Researcher: The target is a putative Rieske (2Fe-2S) domain protein from Nitrososphaerota, and the binder is a 63-residue minibinder.

Target sequence: MNDGYYRPVCRSDELKDDSMRVFRVDSTDVLVGRRNGKLFACNNSCPHRGASLSKGEFKDDNIVCYMHGYEYNVFTGKLENMKSWKKEETWVEQNPEWRKSGDLVLYEIKEHGGTVYVRL

Starting binder: QGLFSKFFTRENVEIWKRRLERLEKLIVEMANKSESKKEREKVLELEDIWYEIASEFLEFVKQ

Backbone model:
Amino acid sequence: MNDGYYRPVCRSDELKDDSMRVFRVDSTDVLVGRRNGKLFACNNSCPHRGASLSKGEFKDDNIVCYMHGYEYNVFTGKLENMKSWKKEETWVEQNPEWRKSGDLVLYEIKEHGGTVYVRL
Amino acid sequence: QGLFSKFFTRENVEIWKRRLERLEKLIVEMANKSESKKEREKVLELEDIWYEIASEFLEFVKQ
Repeated sequence: MNDGYYRPVCRSDELKDDSMRVFRVDSTDVLVGRRNGKLFACNNSCPHRGASLSKGEFKDDNIVCYMHGYEYNVFTGKLENMKSWKKEETWVEQNPEWRKSGDLVLYEIKEHGGTVYVRL
Repeated sequence: QGLFSKFFTRENVEIWKRRLERLEKLIVEMANKSESKKEREKVLELEDIWYEIASEFLEFVKQ
């Protein structure tokens, strides 16, 4: 049984299309955004090395992390691109432990009565 | 043979592991707190140095 409950984070009209913002929910920084009319919520910490995803950019349905350029789908959480912006010929790209990443940690999100809610 | 590998020994592996982990966390924190793209790029230059040290450390530990 899921024991979490939805927490309000903002009004619906404060979250414009193709934008994202960080909200503190309990003790977690949550990235909340709207892309092509659809809401998403995920942990703000990049699964690769911890960069703030809020400083990244959208590319299609992916967020591109500003630090190393890894891409994650904001609706499925799936790691879509792990080719670092560092050139492949650098010795750093030959370290698989550094290169590996998990998927985004997604949270449940809904819109009700003009308010956006997130459940961790 | 790298610039930093001469500082690693079997006796100090754990110390250097902790130093590198702490340094990476500080670099990420500084980049996350930067207020501009130019400021972030300066912090990311520090990460390039961290990369060099960390890669030489990993090579040492593997041997």

Every structure and binding outcome here is a computer estimate based on the predicted interface; nothing has been measured.

The starting binder is the first incumbent. Round one swaps E47K and S55R, both on the binder's helix 2. How does that variant bind compared with the incumbent?

Modeller: It is predicted to bind far more weakly, so the incumbent stays. In the incumbent, E47 hydrogen-bonds to the target's H68 and packs against M67 and H68, while S55 rests on the target's W91. With both swaps in, the model finds no placement it trusts, so there are no new contacts to read. One likely factor is charge: K47 puts a positive group near the target's K86. The round can't separate that from S55R.

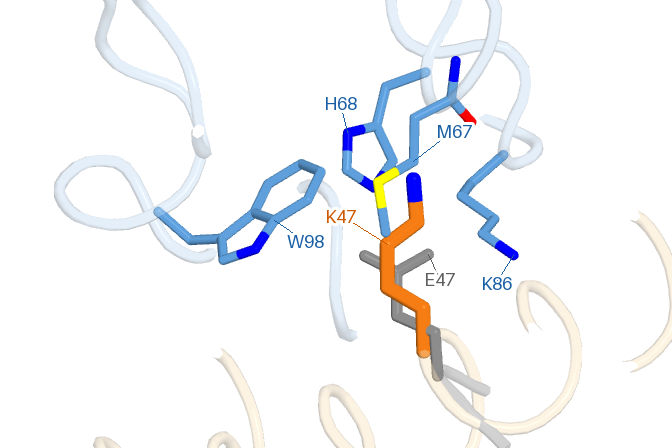
Close-up of E47K laid onto the earlier design's pose, with the old side chain in gray, the new one in orange and target residues M67, H68, K86 and W98 in blue. These views use one predicted model apiece and draw its polar contacts as dashes; the text goes by what most predictions agree on, which may be fewer bonds.

Researcher: Next, I27L on helix 1 with E47R on helix 2. If we make both, do we lose affinity?

Modeller: Yes, predicted affinity falls, plainly though not as steeply as in the first round. The starting design remains the incumbent. I27 only grazes the target's M67, and leucine is a similar greasy side chain, so that swap looks mild on paper. E47 has more to lose, namely its hydrogen bond to H68 and its packing on M67 and H68. Arginine again swaps a negative charge for a positive one near K86, which may be the trouble. The variant's own pose is too uncertain to confirm it.

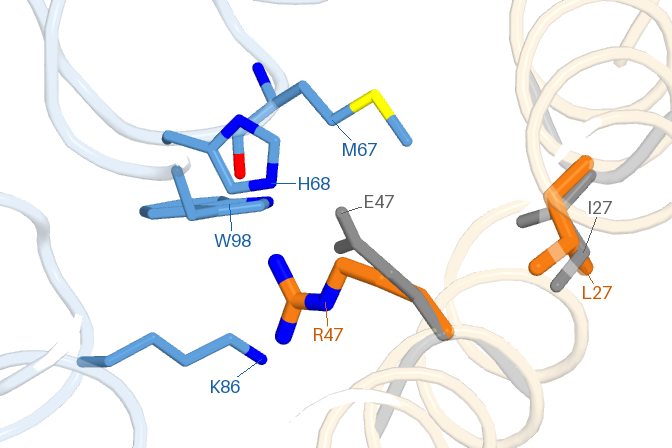
Close-up of E47R and I27L laid onto the earlier design's pose, with target residues M67, H68, K86 and W98.

Researcher: Round three pairs V28A on helix 1 with Y51R on helix 2. Does the pair favour or disfavour binding?

Modeller: It strongly disfavours binding, according to the model, and the incumbent is unchanged. V28 packs against the target's G50 and M67. Y51 hydrogen-bonds to H68 and lies against K86, V92 and W98. The variant has no dependable pose, so what replaces those contacts is unknown. Arginine brings positive charge towards K86 and gives up an aromatic ring, while alanine offers less greasy surface than valine. Either could hurt, and the round doesn't say which matters more.

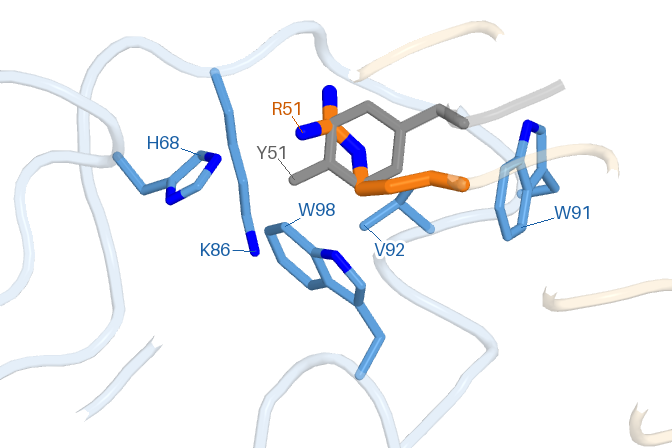
Close-up of Y51R, with target residues H68, K86, W91, V92 and W98.

Researcher: Now N32Q, at the end of helix 1, together with D48L on helix 2. Is this a stronger or a weaker candidate?

Modeller: Weaker, by a large predicted margin, so the incumbent holds. N32 is the busiest residue in the interface. Its side chain hydrogen-bonds to the backbone of the target's G50 and S52 and to Y66, its own backbone bonds to K55 and Y66, and it packs on A51 and S52. D48 forms a salt bridge with K86. Leucine has no charge to offer K86, and glutamine is longer than asparagine, so it may not fit the same snug spot. No reliable pose emerges to show how either one settles.

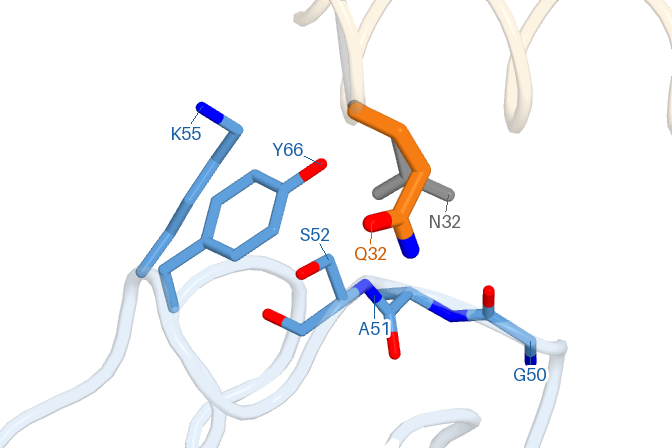
Close-up of N32Q laid onto the earlier design's pose, with target residues G50, A51, S52, K55 and Y66.

Researcher: V28A comes back, this time with I53M on helix 2. Should I expect a boost in binding?

Modeller: No, expect a steep decline; the starting design stays the incumbent. I53 has no steady contact with the target, so the interface offers no direct reason for I53M to matter. V28 does touch the target, at G50 and M67, and alanine's smaller side chain probably covers them less well. That is only an inference, because the model can't place this variant with confidence and the swaps are tested together.

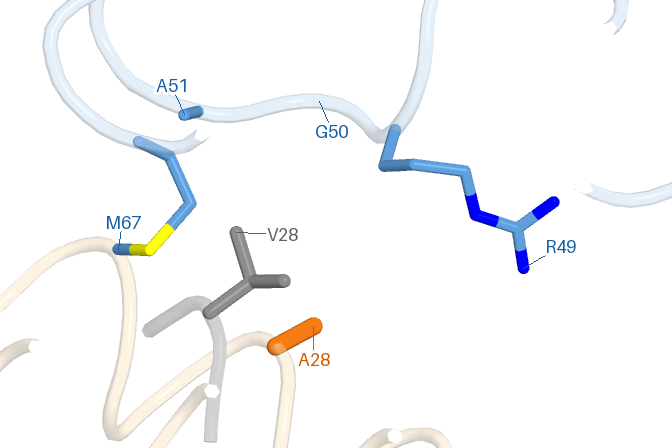
Close-up of V28A, with target residues R49, G50, A51 and M67.

Researcher: Round six swaps A31P on helix 1 and Y51E on helix 2. Would that binder hold the target more firmly?

Modeller: No, far less firmly, the prediction says, and the incumbent is kept. A31 makes a backbone hydrogen bond to the target's Y66 and packs against it. Y51 bonds to H68 and packs on K86, V92 and W98. Proline fits poorly in a helix, so A31P may disturb the backbone that N32 also depends on. That makes this a poor test of glutamate at position 51, and the pose is too unsure to help.

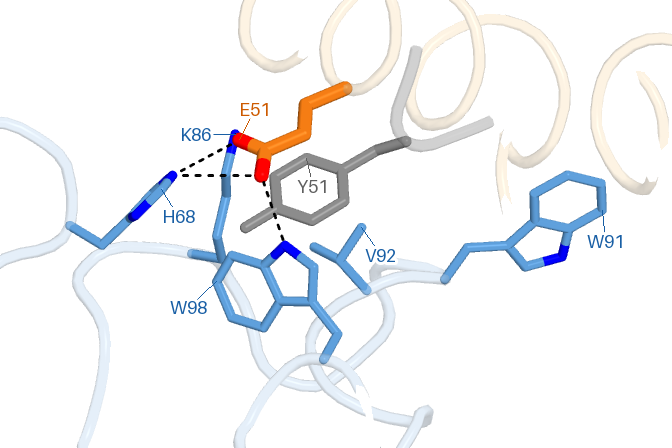
Close-up of Y51E, with target residues H68, K86, W91, V92 and W98.

Researcher: Then V28E on helix 1 and D48N on helix 2. How does this one compare with the incumbent?

Modeller: It is expected to bind much more weakly, and nothing is carried forward. V28 sits against G50 and M67, where a charged glutamate is a poor match for greasy M67. D48 pairs with K86, and asparagine is close in size but carries no charge, so that salt bridge can't form. Both changes look unfavourable, though the model gives no trustworthy pose and the round can't divide the blame.

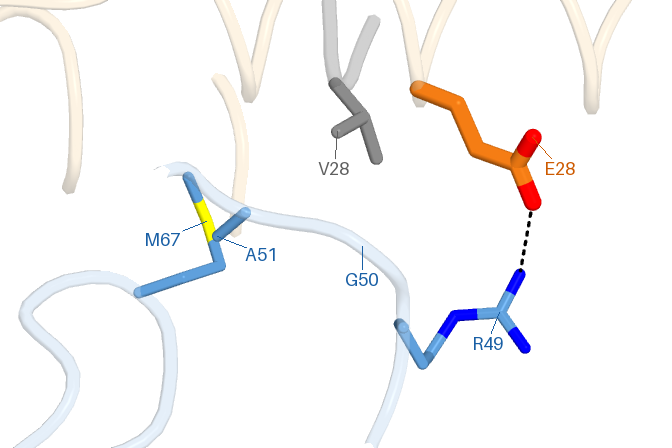
Close-up of V28E, with target residues R49, G50, A51 and M67.

Researcher: Round eight makes E24I on helix 1 and E47L on helix 2. Do we lose affinity?

Modeller: Yes, the model has affinity falling a long way, so the starting design is still the incumbent. E24 forms a salt bridge with the target's R49, and E47 hydrogen-bonds to H68 while packing on it and M67. Isoleucine and leucine are both greasy and uncharged, so neither can replace those polar links. That probably explains much of the drop, even without a settled pose for the variant.

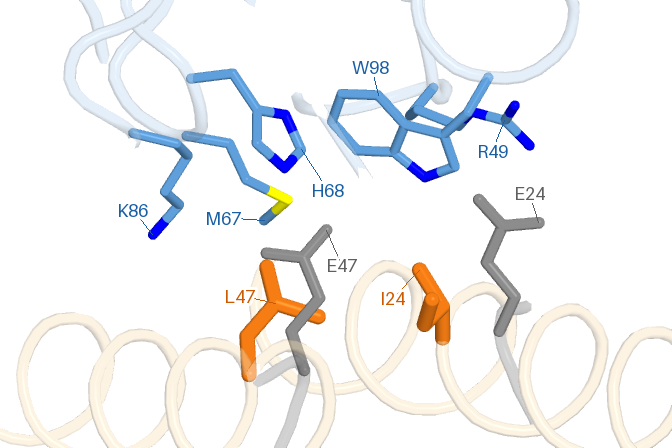
Close-up of E47L and E24I, with target residues R49, M67, H68, K86 and W98.

Researcher: N32S at the end of helix 1, with L58F near the end of helix 2. Does this favour or disfavour binding?

Modeller: It disfavours binding, and heavily, in the prediction; the incumbent stands. N32 holds the same network as before, reaching G50, A51, S52, K55 and Y66. Serine is shorter than asparagine and may not reach all of it. L58 makes only a light touch on the target's N95, and phenylalanine is bulkier. The variant's pose isn't dependable, so N32S is the likelier culprit but not a proven one.

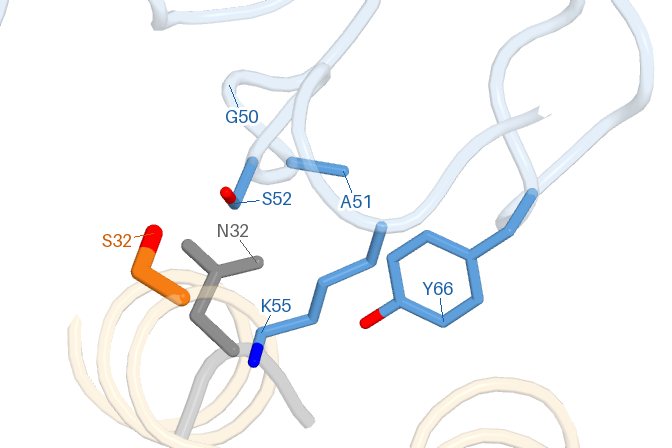
Close-up of N32S, with target residues G50, A51, S52, K55 and Y66.

Researcher: Round ten swaps R22E on helix 1 and L58S on helix 2. Stronger or weaker candidate?

Modeller: Stronger, plainly so in the prediction, and this variant becomes the incumbent with E22 and S58. Position 22 has no steady contact with the target before or after. At 58, leucine's faint touch on N95 gives way to serine packing on W91. That is a small change, and the contacts don't fully explain the gain or show how the two swaps share it.

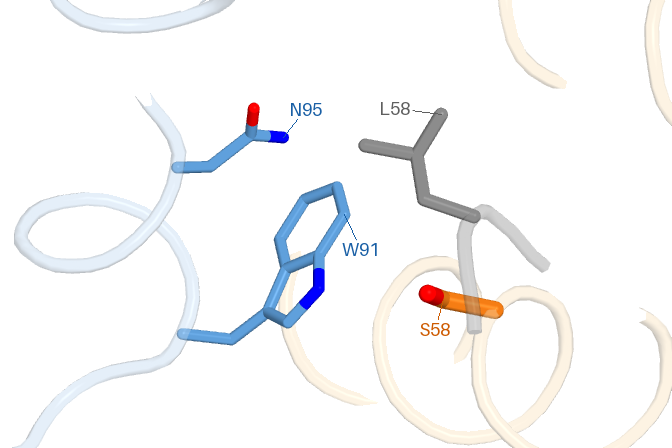
Close-up of L58S, with target residues W91 and N95.

Researcher: On that new incumbent, E24D on helix 1 and L44H on helix 2. Should I expect a boost?

Modeller: No, expect a sharp decline; the R22E and L58S design remains the incumbent. E24 is salt-bridged to R49, and aspartate keeps the charge on a shorter side chain, which may reach R49 less well. L44 packs on M67, where histidine is more polar than leucine. The model has no firm pose for the result, so the two effects stay tangled.

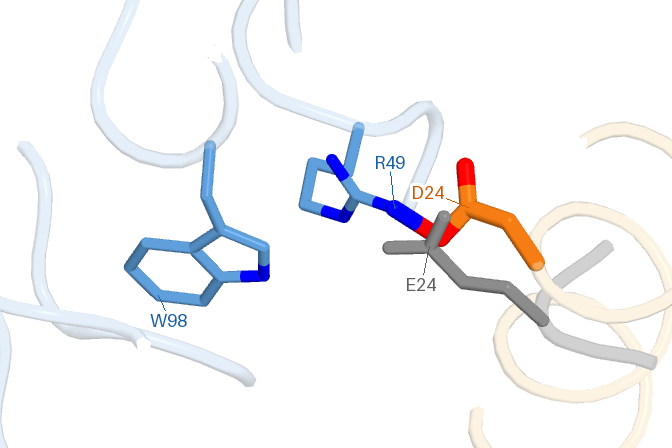
Close-up of E24D, with target residues R49 and W98.

Researcher: E24D again, now with D48E on helix 2. Would the binder hold on more firmly?

Modeller: No, much less firmly, as modelled, and the incumbent doesn't change. Both swaps keep the negative charge, at 24 facing R49 and at 48 facing K86. Only length differs: one side chain gets shorter, the other longer. The spacing of these salt bridges may therefore matter as well as their charge. Without a confident pose, that remains a guess.

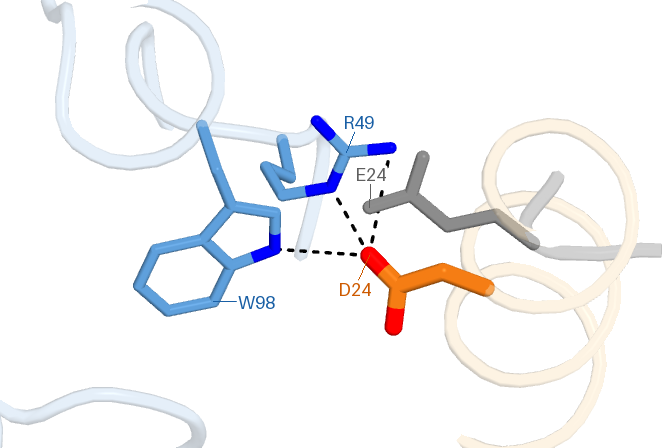
Close-up of E24D, with target residues R49 and W98.

Researcher: Round thirteen takes S34A, in the loop between the helices, and S55G on helix 2. How does it compare?

Modeller: It is predicted to bind far more weakly than the incumbent, which stays. This time there are contacts to read. S34's backbone hydrogen bond to the target's K55 shrinks to a graze, and position 55 hardly meets W91 any more. Nearby, A31 and N32 lose their backbone bonds to Y66, and A31 no longer packs on M67. E24 gains some packing on R49. Glycine tends to loosen a helix, which may contribute, but the losses can't be assigned to one swap.

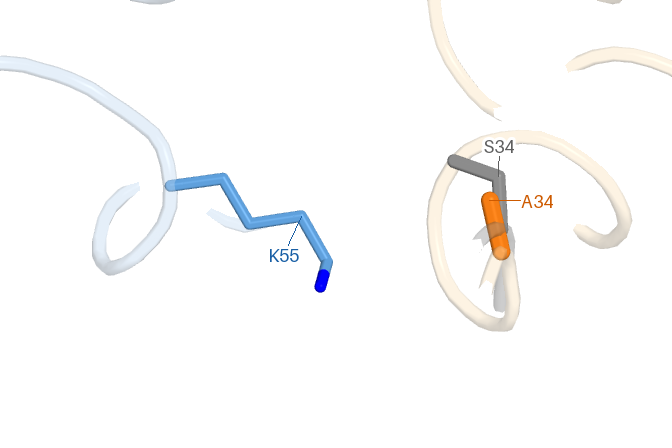
Close-up of S34A, with target residue K55.

Researcher: Now Y51D and A54I, both on helix 2. Do we lose affinity?

Modeller: No, predicted affinity rises plainly, and this variant becomes the incumbent, now carrying E22, D51, I54 and S58. Y51 gives up its bond to H68 and its packing on K86, V92 and W98. In exchange, D51's side chain hydrogen-bonds to the backbone of W91 and V92 and packs on W91. I54 still packs on W91, as A54 does, and W50 now packs on V92, while S58 leaves W91. A larger greasy residue beside a tryptophan is a sensible match, but the swaps arrive together and share the credit.

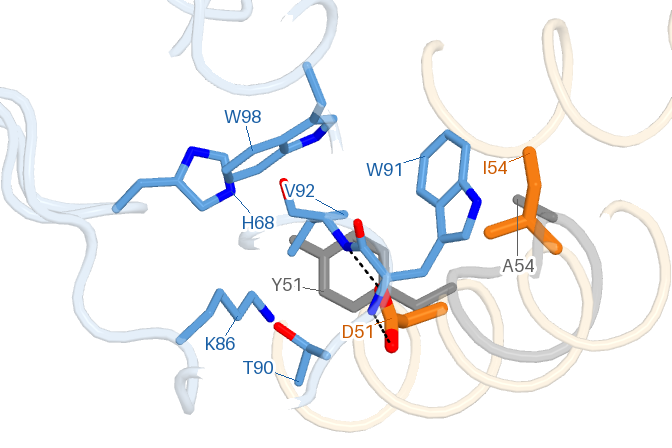
Close-up of Y51D and A54I, with target residues H68, K86, T90, W91, V92 and W98.

Researcher: Round fifteen puts tyrosine back with D51Y, and adds E24D on helix 1. Does that favour binding?

Modeller: It strongly disfavours it, the model predicts, so D51 and E24 stay in the incumbent. Y51 recovers packing on K86, V92 and W98 and bonds to W98, but the bonds to the backbone of W91 and V92 go, as does W50's packing on V92. D24 keeps the salt bridge to R49 but loses E24's hydrogen bond to W98, perhaps because it is shorter. Both positions lose something, so neither takes the whole blame.

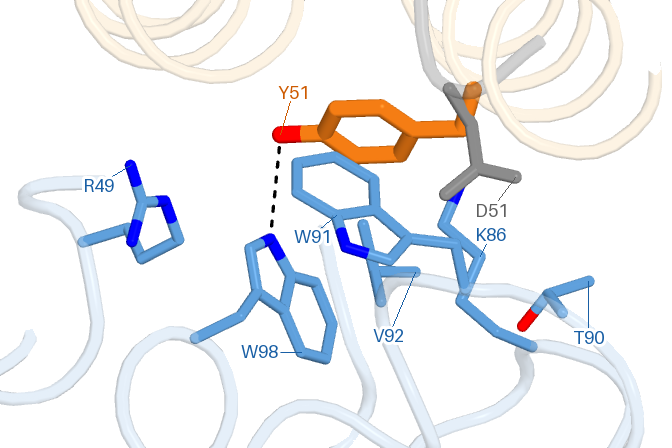
Close-up of D51Y, with target residues R49, K86, T90, W91, V92 and W98.

Researcher: D51Y once more, with E47L, both on helix 2. Stronger or weaker?

Modeller: Weaker, plainly but not drastically, by the prediction, and the incumbent is kept. E47 in the incumbent bonds to H68, forms a salt bridge with K86 and packs on both. Uncharged L47 packs only on M67. Y51 regains H68, K86, V92 and W98 but gives up the W91 and V92 backbone. S58 returns to W91, while E24 loses its bond to W98 and A31 its contacts with Y66 and M67.

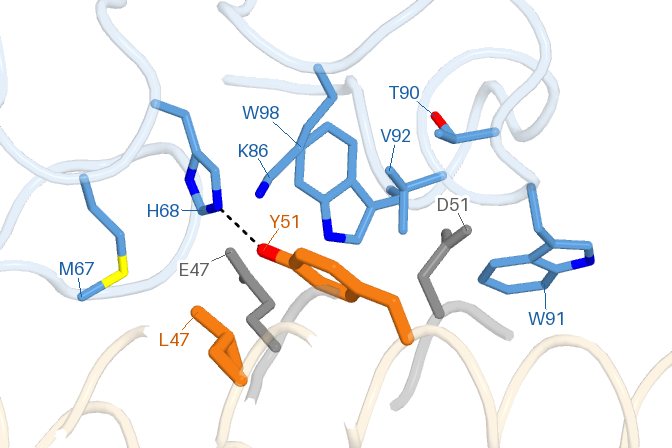
Close-up of D51Y and E47L, with target residues M67, H68, K86, T90, W91, V92 and W98.

Researcher: So which design is the overall best?

Modeller: The incumbent from round fourteen, which differs from the start by R22E, Y51D, A54I and L58S. It is predicted to bind far better than the starting design, with a confident modelled interface.

Final binder: QGLFSKFFTRENVEIWKRRLEELEKLIVEMANKSESKKEREKVLELEDIWDEIISEFSEFVKQ

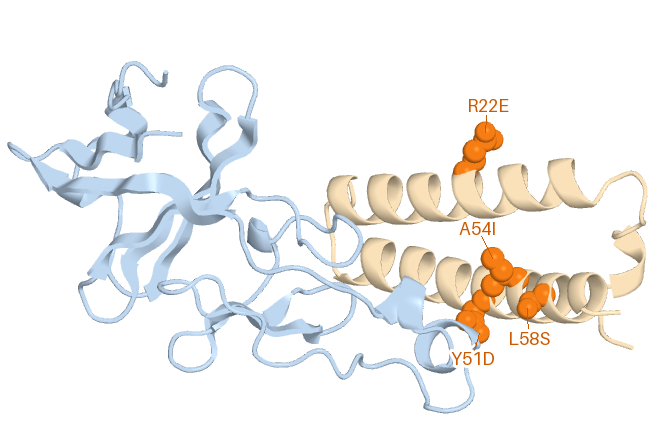
The whole final complex, with the target in pale blue, the binder in pale orange and the side chains that differ from the start as orange spheres.

Researcher: What does this target want from a binder?

Modeller: The predictions favor acids facing its positive residues: E24 for R49, and E47 and D48 for K86, with E47 also bonding to H68. Lysine, arginine and leucine at 47 all come out worse, and so do leucine, asparagine and glutamate at 48. Aspartate at 24 fails in three different pairings. Every one of those tests includes a second swap, so the pattern is suggestive rather than isolated.

N32 looks like the anchor at G50, S52, K55 and Y66; the longer glutamine and the shorter serine both accompany large losses. V28 and L44 should stay greasy against M67, and V28 should keep its bulk. A31 is best left free of proline, and S34 and S55 left alone, though S34A and S55G are only tried together.

Around W91 and V92, the predictions favor D51 with I54. Tyrosine at 51 makes more aromatic contact yet ranks lower both times it returns, each time beside another swap. Arginine and glutamate there also do badly, in equally mixed company. The thing to avoid is trading a specific polar link for general greasy or positive surface.